The target is ArsD from Arthrobacter, annotated as a transcriptional repressor of the arsenical resistance operon. The sequence used here may cover only one domain of it.

Target sequence: MPAIRIYEDHADTGAGGPDTDQTLMDLADNVRHLQSLGADIVRYDLASEPAAFTQGEIVRMFMQHIGSKGLPLTTVDGITVGTGTYPNRQQLLTFAGLDKATQE

The binder is an antibody Fv, made of a heavy and a light variable domain.

Starting binder: VH: QVQLQQSGAELVRPGTSVKVSCKASGYSSISYSIQWIKQRPGQGLEWIGVISAELDLIDYNANFKGKATLTADKSSSIVYMQLSSLTSDDSAVYFCARADDQLGGAIAYWGQGTTLTVSS VL: DVVMTQTPLSLPVSLGDQASISCSSSQSLLASNGNNLLHWYLQKPGQSPKLLIYKASTRASGVPDRFSGSGSGTYFTLKISRVEAEDLGVYFCSQSYDISRTFGGGTKLEIK

A model of the two together, with the target as the first chain:
């Protein structure tokens, strides 16, 4: 299973309003659903898990040069697939190799 | 399968510049961070820097700032290293390479190397 | 910069011998996730280096089990249980703990 990692700063979401809240709720539901299907998805929050942001070259370079304002950062097997936006359900299915187009 | 293909050997005079290219077969080199490493004859390995074209980020070894310039051409998916103000100390084999975060940042693939000879 | 010190510089062996190579670092390479960010490479004559061991002890794909890595923190060892002719060349340790990677000075494994 591809290793999907989502690096987040939940402390910075307070300026986002109701649309950001819904996006994060949808992400939580989508991640839980795909995990129940066996997808290897892990979310990291900067305040709760700062050590994760020092692991891996891409996330270290991202934090050193861009910083937390550029989050979220999404990687698949260490390859950047998204910055500044949260992945939606279809993107997560694609990253995990579980969408219908990938399975046909 | 991924391979890193480098431009050919260079014979150049002191004081000039040279540009070495690195292209990934089967995948775009833009999709990965690309390391550059120097090996002088009979000597060890010296890290020059890393470029992430997808993030537009570069880190250099302080010893190579002003000597090496890393760039990428996103339209052709090629990464470049330019060496300037060449001296005999720059004569070496230069490797491009790909690290893998799943391997703890170990360098999983190495290009074939580009031999640079700076001759007066 | 993280200084990597590798010993010995030259290691003459007979085929079938056990070989042992040491690498030390000026600071701990143990990341907070428990990984040791120390890797071993083999460079055969006229070739590029190739990854042999990553994260101190994990063999790269296709590497025979006669190669083993051990150690943690600041001191690491590569062992070859029975040296074969294809194992000859120069071995390098390297750290990826810092973005600015550094390498040991190399160990030439050669026939007596």
């Amino acid at each position: 299973m591809p290793a999907i990692r989502i690096y987040e700063d939940h402390a910075d979401t307070g300026a986002g309003g109701p649309d950001t809240d819904q996006t994060l709720m949808d992400l939580a539901d989508n991640v839980r659903h795909l995990q129940s299907l066996g997808a290897d998805i892990v979310r990291y929050d900067l305040a709760s898990e700062p050590a994760a942001f020092t692991q891996g070259e891409i996330v270290r370079m991202f934090m050193q040069h861009i910083g937390s304002k550029g989050l979220p950062l999404t990687t698949v097997d260490g390859i950047t697939v998204g910055t500044g936006t949260y992945p939606n359900r279809q993107q997560l299915l694609t990253f995990a190799g579980l969408d219908k187009a990938t399975q046909e | 399968q991924v391979q890193l293909q480098q431009s050919g050997a260079e014979l150049v005079r002191p004081g000039t510049s040279v540009k070495v290219s690195c292209k990934a077969s089967g995948y775009s080199s833009i999709s990965y961070s690309i390391q550059w490493i120097k090996q002088r004859p009979g000597q060890g390995l010296e890290w020059i820097g890393v470029i992430s074209a997808e993030l537009d980020l570069i880190d250099y070894n302080a010893n190579f700032k002003g000597k090496a310039t890393l760039t990428a051409d996103k339209s052709s998916s090629i990464v470049y290293m330019q060496l300037s103000s060449l001296t005999s100390d720059d004569s070496a084999v230069y490797f491009c390479a790909r690290a893998d975060d799943q391997l703890g940042g170990a360098i999983a693939y190495w290009g074939q190397g580009t031999t640079l000879t700076v001759s007066s | 910069d993280v200084v990597m010190t590798q010993t010995p510089l030259s290691l003459p062996v007979s085929l079938g011998d056990q070989a042992s190579i040491s690498c030390s670092s000026s600071q701990s390479l143990l990341a907070s996730n428990g990984n040791n960010l120390l890797h071993w490479y083999l460079q055969k004559p006229g070739q590029s280096p190739k990854l042999l061991i990553y994260k101190a002890s994990t063999r790269a794909s296709g590497v025979p089990d006669r190669f083993s890595g051990s150690g943690s923190g600041t001191y690491f060892t590569l062992k070859i249980s029975r040296v074969e002719a294809e194992d000859l060349g120069v071995y390098f340790c390297s750290q990826s703990y810092d973005i600015s990677r550094t390498f040991g000075g190399g160990t030439k494994l050669e026939i007596k």

The site is a largely helical stretch of the target running from A51 to I66, together with a neighbouring strand that carries I79 and T80. It mixes hydrophobic side chains such as I58 and M61 with polar and charged ones such as Q55, E57, R60 and H65.

All structures here are models, so every effect on binding is a prediction rather than a measurement. Binder residues are labelled heavy or light and numbered sequentially along each chain, and residues with neither label belong to the target. Each round mutates the running best, which at first is the starting binder.

Relative to the running best, is the variant with heavy Q35R and heavy E54D predicted to be a tighter or a looser binder? Much looser, and both mutations are dropped. Heavy Q35, in CDR-H1, hydrogen bonds to target E57, while heavy E54, in CDR-H2, rests against T80. The variant has no reliable pose from which to read new contacts. Arginine might seem a natural partner for E57, but it is longer than glutamine and may crowd light R101, which already pairs with that glutamate. The shorter aspartate could also contribute.

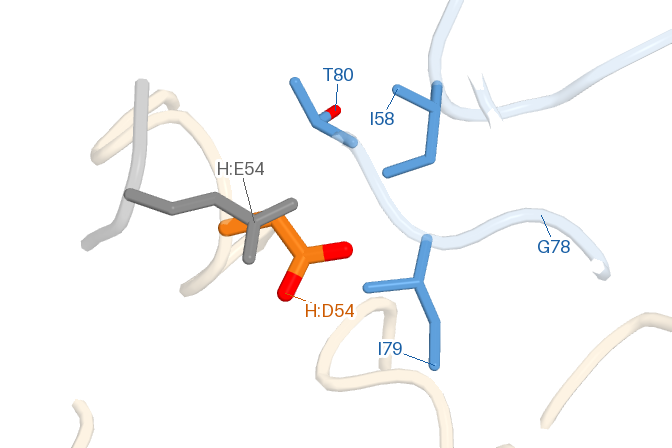
Heavy E54D is shown near target I58, G78, I79 and T80, with the old side chain gray, the new one orange and target residues blue. Throughout, dashed lines are the polar contacts of just the one model drawn; the description keeps to bonds found in a majority of the models.

Are heavy S52N and light S100R together predicted to strengthen or weaken binding? Neither, as predicted binding stays about the same, and the running best stands. In CDR-H2, heavy S52 only grazes I58, and the larger asparagine settles against it. Light position 100, in CDR-L3, has no lasting contact as serine or arginine. The added packing brings no evident net gain in this pairing.

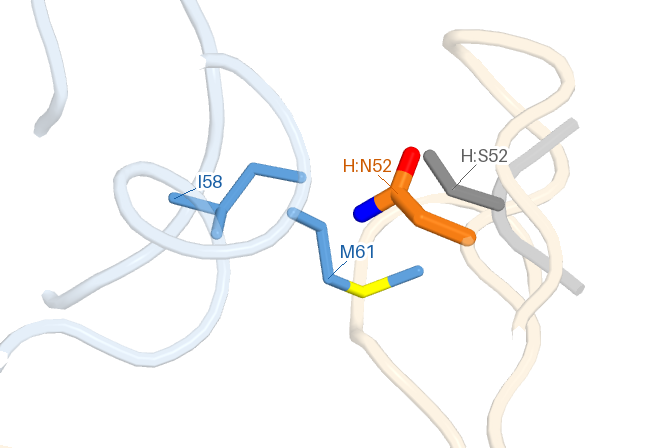
Heavy S52N is shown with target I58 and M61.

How would you characterise the effect of heavy D59G with light R101I? It is strongly unfavourable in the prediction, and the pair is discarded. Heavy D59, in CDR-H2, lies against H65 and hydrogen bonds to it, and light R101, in CDR-L3, forms a salt bridge with E57. Glycine and isoleucine cannot supply those polar side-chain interactions, and the model no longer places the binder with confidence. Either loss could be responsible.

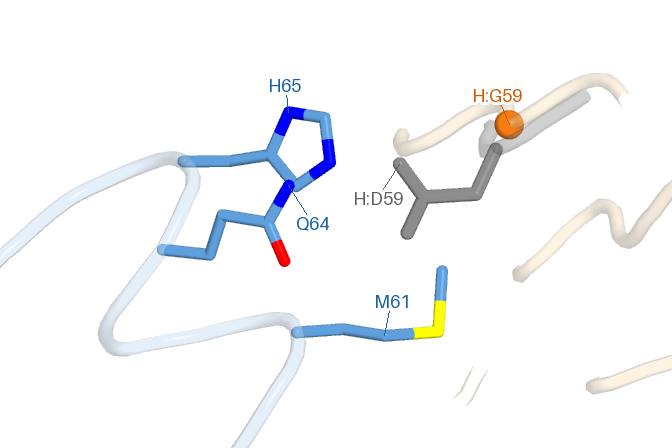
Heavy D59G is shown with target M61, Q64 and H65, with the variant laid onto the earlier design's pose.

Imagine a binder that differs from the running best only by light R101Y. How would its affinity compare? Predicted affinity is far lower, so the arginine stays. The salt bridge to E57 gives way to an uncertain binding arrangement. Tyrosine is large and can donate a hydrogen bond, but it has no positive charge. Since this mutation comes alone, and the isoleucine variant also fares badly, the likely inference is that E57 needs a cationic partner here.

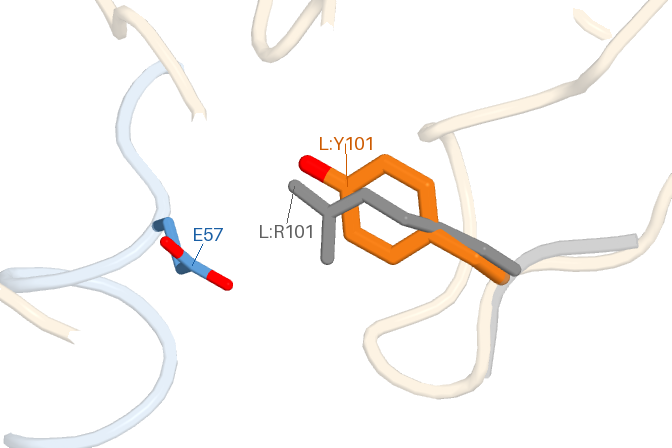
Light R101Y is shown with target E57.

Would you expect heavy D59Y with heavy D101W to destabilise the complex? Yes, it is predicted to be greatly destabilised, and neither is kept. Heavy D59 is the partner of H65. Heavy D101, in CDR-H3, sits against G56 and E57 and hydrogen bonds to the E57 backbone, despite the nearby like charge. With both replaced, no dependable pose emerges. Bulky rings may fit poorly where short polar groups approach the target closely, though the two effects cannot be separated.

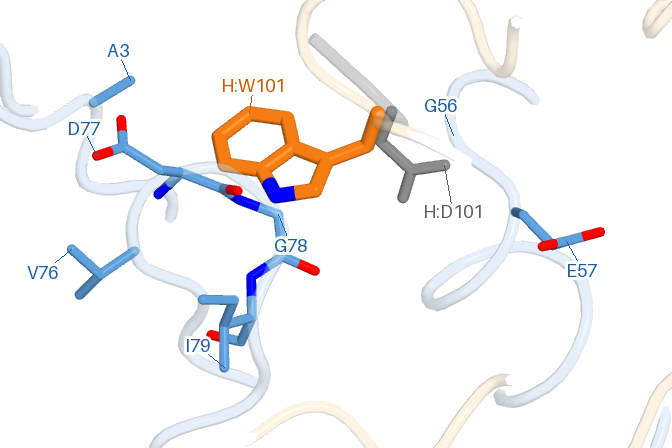
Heavy D101W is shown with target A3, G56, E57 and V76 to I79, with the variant laid onto the earlier design's pose.

Does light Y97F make a tighter or a looser binder than the running best? Neither, since modelled affinity is about equal, and the tyrosine remains. This CDR-L3 residue hydrogen bonds to R60 through its backbone, and phenylalanine does the same. The hydroxyl therefore appears dispensable.

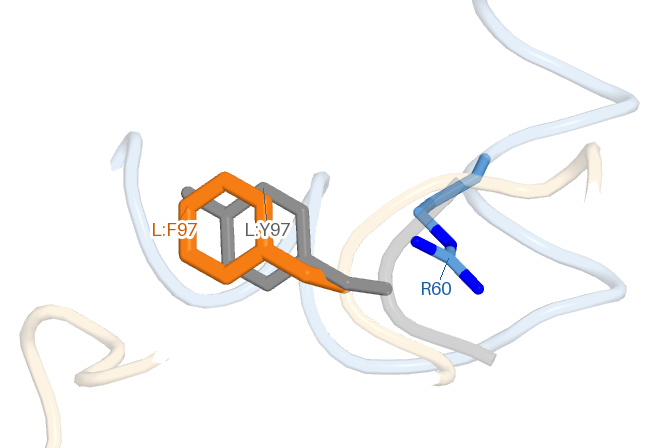
Light Y97F is shown with target R60.

Is heavy S31N combined with light Y97F predicted to strengthen or weaken binding? Predicted binding is roughly unchanged, and the pair is not adopted. Light F97 again keeps the backbone bond to R60. In CDR-H1, heavy S31 just brushes I79, whereas asparagine packs against it. Because light Y97F is neutral alone, this extra contact seems to be worth little.

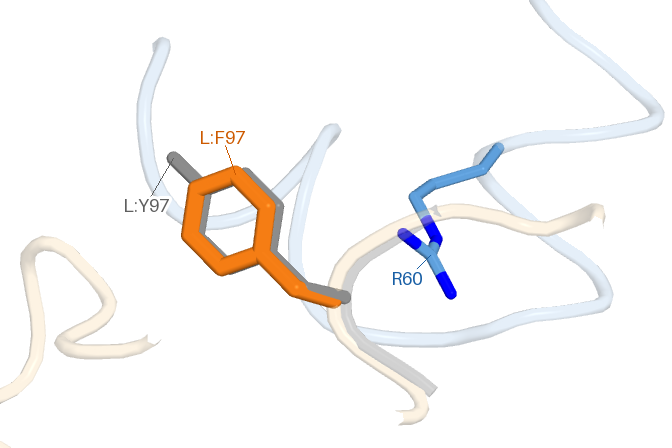
Light Y97F is shown with target R60 in the doubly mutated variant.

What is the effect of heavy A108V with light D98S? It is favourable: predicted binding improves, and this variant becomes the running best. Heavy position 108, in CDR-H3, has no steady contact before or after, and light position 98, in CDR-L3, barely reaches R60 as either residue. The contacts do not explain the gain. A change in loop shape or overall charge is possible, but neither mutation can be credited individually.

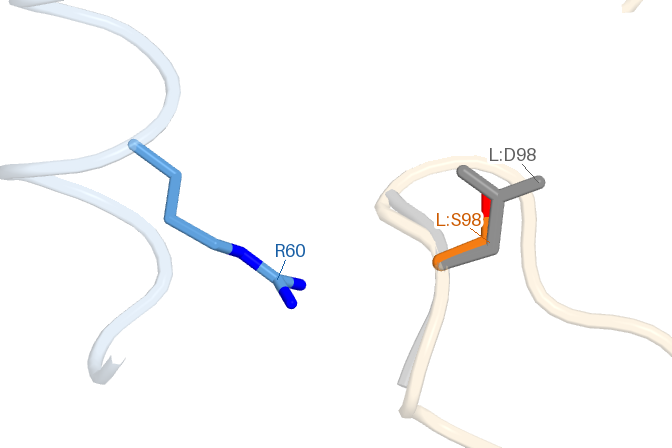
Light D98S is shown with target R60.

Suppose the only change to the running best is heavy G105V. How would affinity compare? It is predicted to be much higher, and the mutation is carried forward. The CDR-H3 glycine makes no persistent contact, while valine packs against Q55, G56, E57 and R60. Its compact, branched side chain probably fills an empty space, and it may also stiffen the loop.

The surrounding interface adjusts as well. Heavy S52 gains packing on M61, heavy L55 on I58 and light N33 on A51. Heavy L55 leaves F62, heavy L57 leaves I66, and light S32 loses a hydrogen bond to Q55. The gains evidently outweigh these losses.

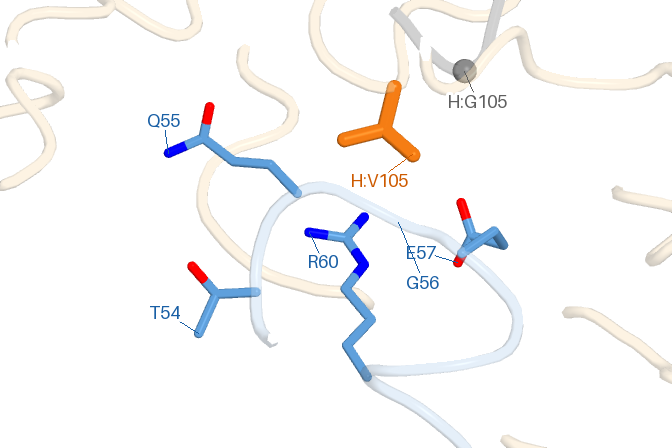
Heavy G105V is shown with target T54, Q55, G56, E57 and R60.

Would you expect heavy S52N with light T58N to destabilise the complex? No, the prediction is a more stable complex, and both mutations join the running best. Heavy position 52 trades serine's contact with M61 for asparagine's with I58. Light position 58, in CDR-L2, makes no steady contact in either form. Heavy S52N packed on I58 earlier without a net benefit, so the gain may depend on the intervening mutations or on its different partner.

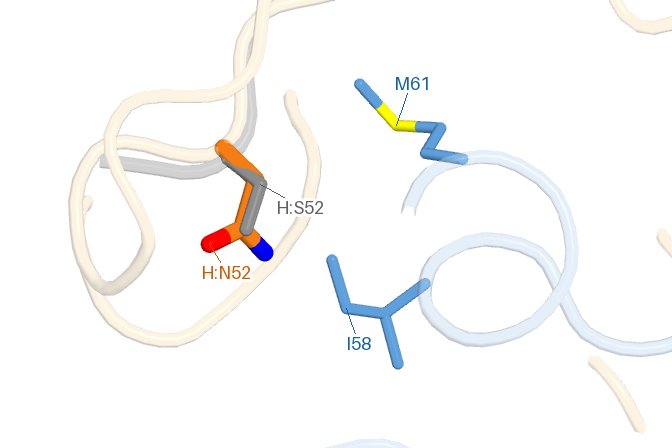
Heavy S52N is shown with target I58 and M61.

Is the light S32R variant a tighter or a looser binder? Neither, with predicted affinity close to that of the running best, which is retained. In CDR-L1, the serine skims A51, and the arginine reaches over to P50. It finds no salt bridge, and this contact at the rim seems to add little.

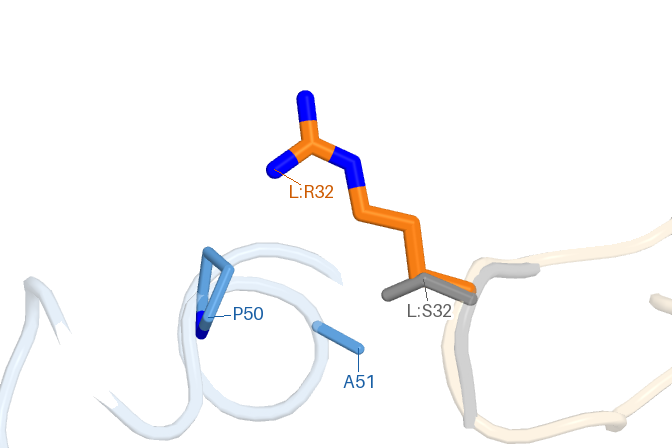
Light S32R is shown with target P50 and A51.

Are heavy D101S and light A31E predicted to strengthen or weaken binding? They are predicted to weaken it greatly, and both are set aside. Heavy D101 packs on G56 and bonds to the E57 backbone, whereas serine only lightly touches Q55 and G56. Light position 31, in CDR-L1, goes from grazing Q55 to hydrogen bonding with T54. Meanwhile Q55 loses its hydrogen bonds from light N33 and light N35 and its packing with light L37. The new bond apparently cannot repay these losses, whichever mutation causes them.

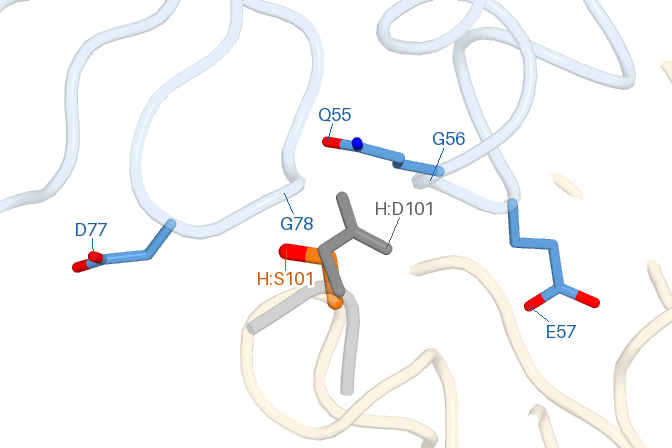
Heavy D101S is shown with target Q55, G56, E57, D77 and G78.

How would you characterise heavy D101L on its own? It is highly unfavourable for predicted binding, so the aspartate stays. The contacts with G56 and the E57 backbone give way to a pose too uncertain to interpret. Leucine resembles aspartate in its branching, but its side chain cannot accept a hydrogen bond. The tryptophan and serine variants also fare badly, although each carries another mutation. All three fit the idea that this spot needs the carboxylate's reach and hydrogen bonding.

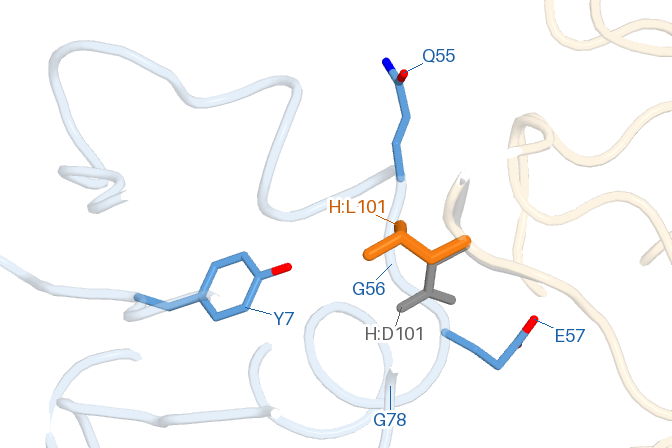
Heavy D101L is shown with target Y7, Q55, G56, E57 and G78, with the variant laid onto the earlier design's pose.

Picture the running best with heavy Y32R and heavy L57M. How would its affinity compare? Computed affinity is far lower, and the pair is rejected. Heavy Y32, in CDR-H1, packs on I79, while arginine holds no steady contact. In CDR-H2, heavy L57 lies on M61 and H65, but methionine meets T54, M63 and Q64 instead. Heavy S31 also loses I79, heavy Q35 its bond to E57, and heavy I58 its backbone bond to H65. This suggests that the whole binder shifts, and either mutation could be the cause.

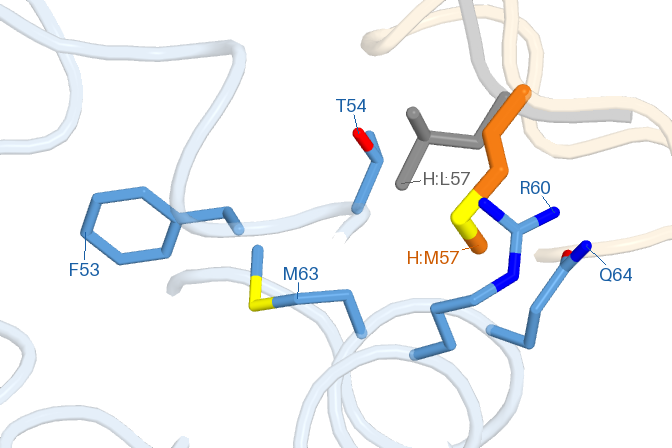
Heavy L57M is shown with target F53, T54, R60, M63 and Q64, with the old binder laid onto the new pose.

Would you expect heavy V50W with light I99D to destabilise the complex? Yes, severely according to the prediction, and the running best is unchanged. Heavy V50, in CDR-H2, packs on M61, and light I99, in CDR-L3, on both R60 and M61. The variant yields no trustworthy pose. Tryptophan may be too large, and aspartate would put a charge against hydrophobic M61, even with R60 nearby. Neither is tested alone.

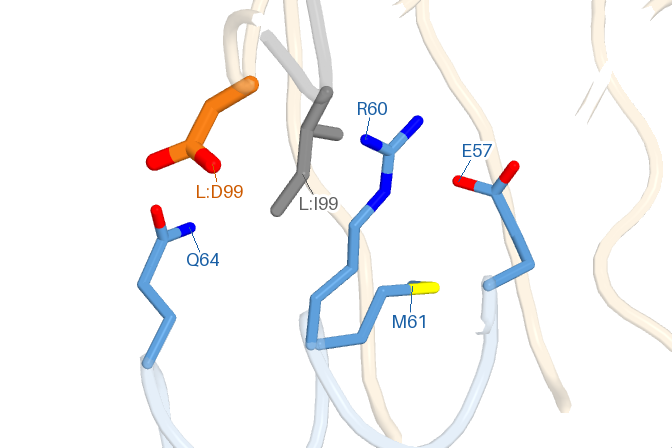
Light I99D is shown with target E57, R60, M61 and Q64, with the variant laid onto the earlier design's pose.

The best design overall carries heavy S52N, G105V and A108V with light T58N and D98S. It is predicted to bind far better than the starting binder, with a confidently modelled interface.

Final binder: VH: QVQLQQSGAELVRPGTSVKVSCKASGYSSISYSIQWIKQRPGQGLEWIGVINAELDLIDYNANFKGKATLTADKSSSIVYMQLSSLTSDDSAVYFCARADDQLGVAIVYWGQGTTLTVSS VL: DVVMTQTPLSLPVSLGDQASISCSSSQSLLASNGNNLLHWYLQKPGQSPKLLIYKASNRASGVPDRFSGSGSGTYFTLKISRVEAEDLGVYFCSQSYSISRTFGGGTKLEIK

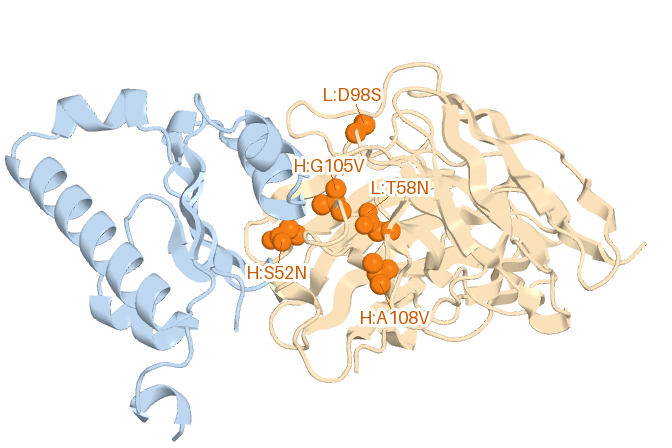
The final complex is shown with the target pale blue, the binder pale orange and the side chains that differ from the start as orange spheres.

What, then, does this target want? The predictions favour a binder built around E57, with arginine at light 101 for its charge and aspartate at heavy 101 for its backbone. They also favour a compact hydrophobic side chain, valine at heavy 105, against Q55, G56, E57 and R60. These three positions have the clearest support, since each is tested by a single mutation.

With less direct evidence, the predictions favour keeping heavy Q35 on E57, aliphatic heavy V50, heavy L57 and light I99 around M61, and heavy Y32 on I79. The same goes for the hydrogen bonds from heavy D59 to Q64 and H65, and from light N33 and light N35 to Q55. They weigh against neutralising either charged residue at E57, and more tentatively against adding bulk or charge around M61. Extra contacts at the rim, as at heavy 31 or light 32, are predicted to bring little.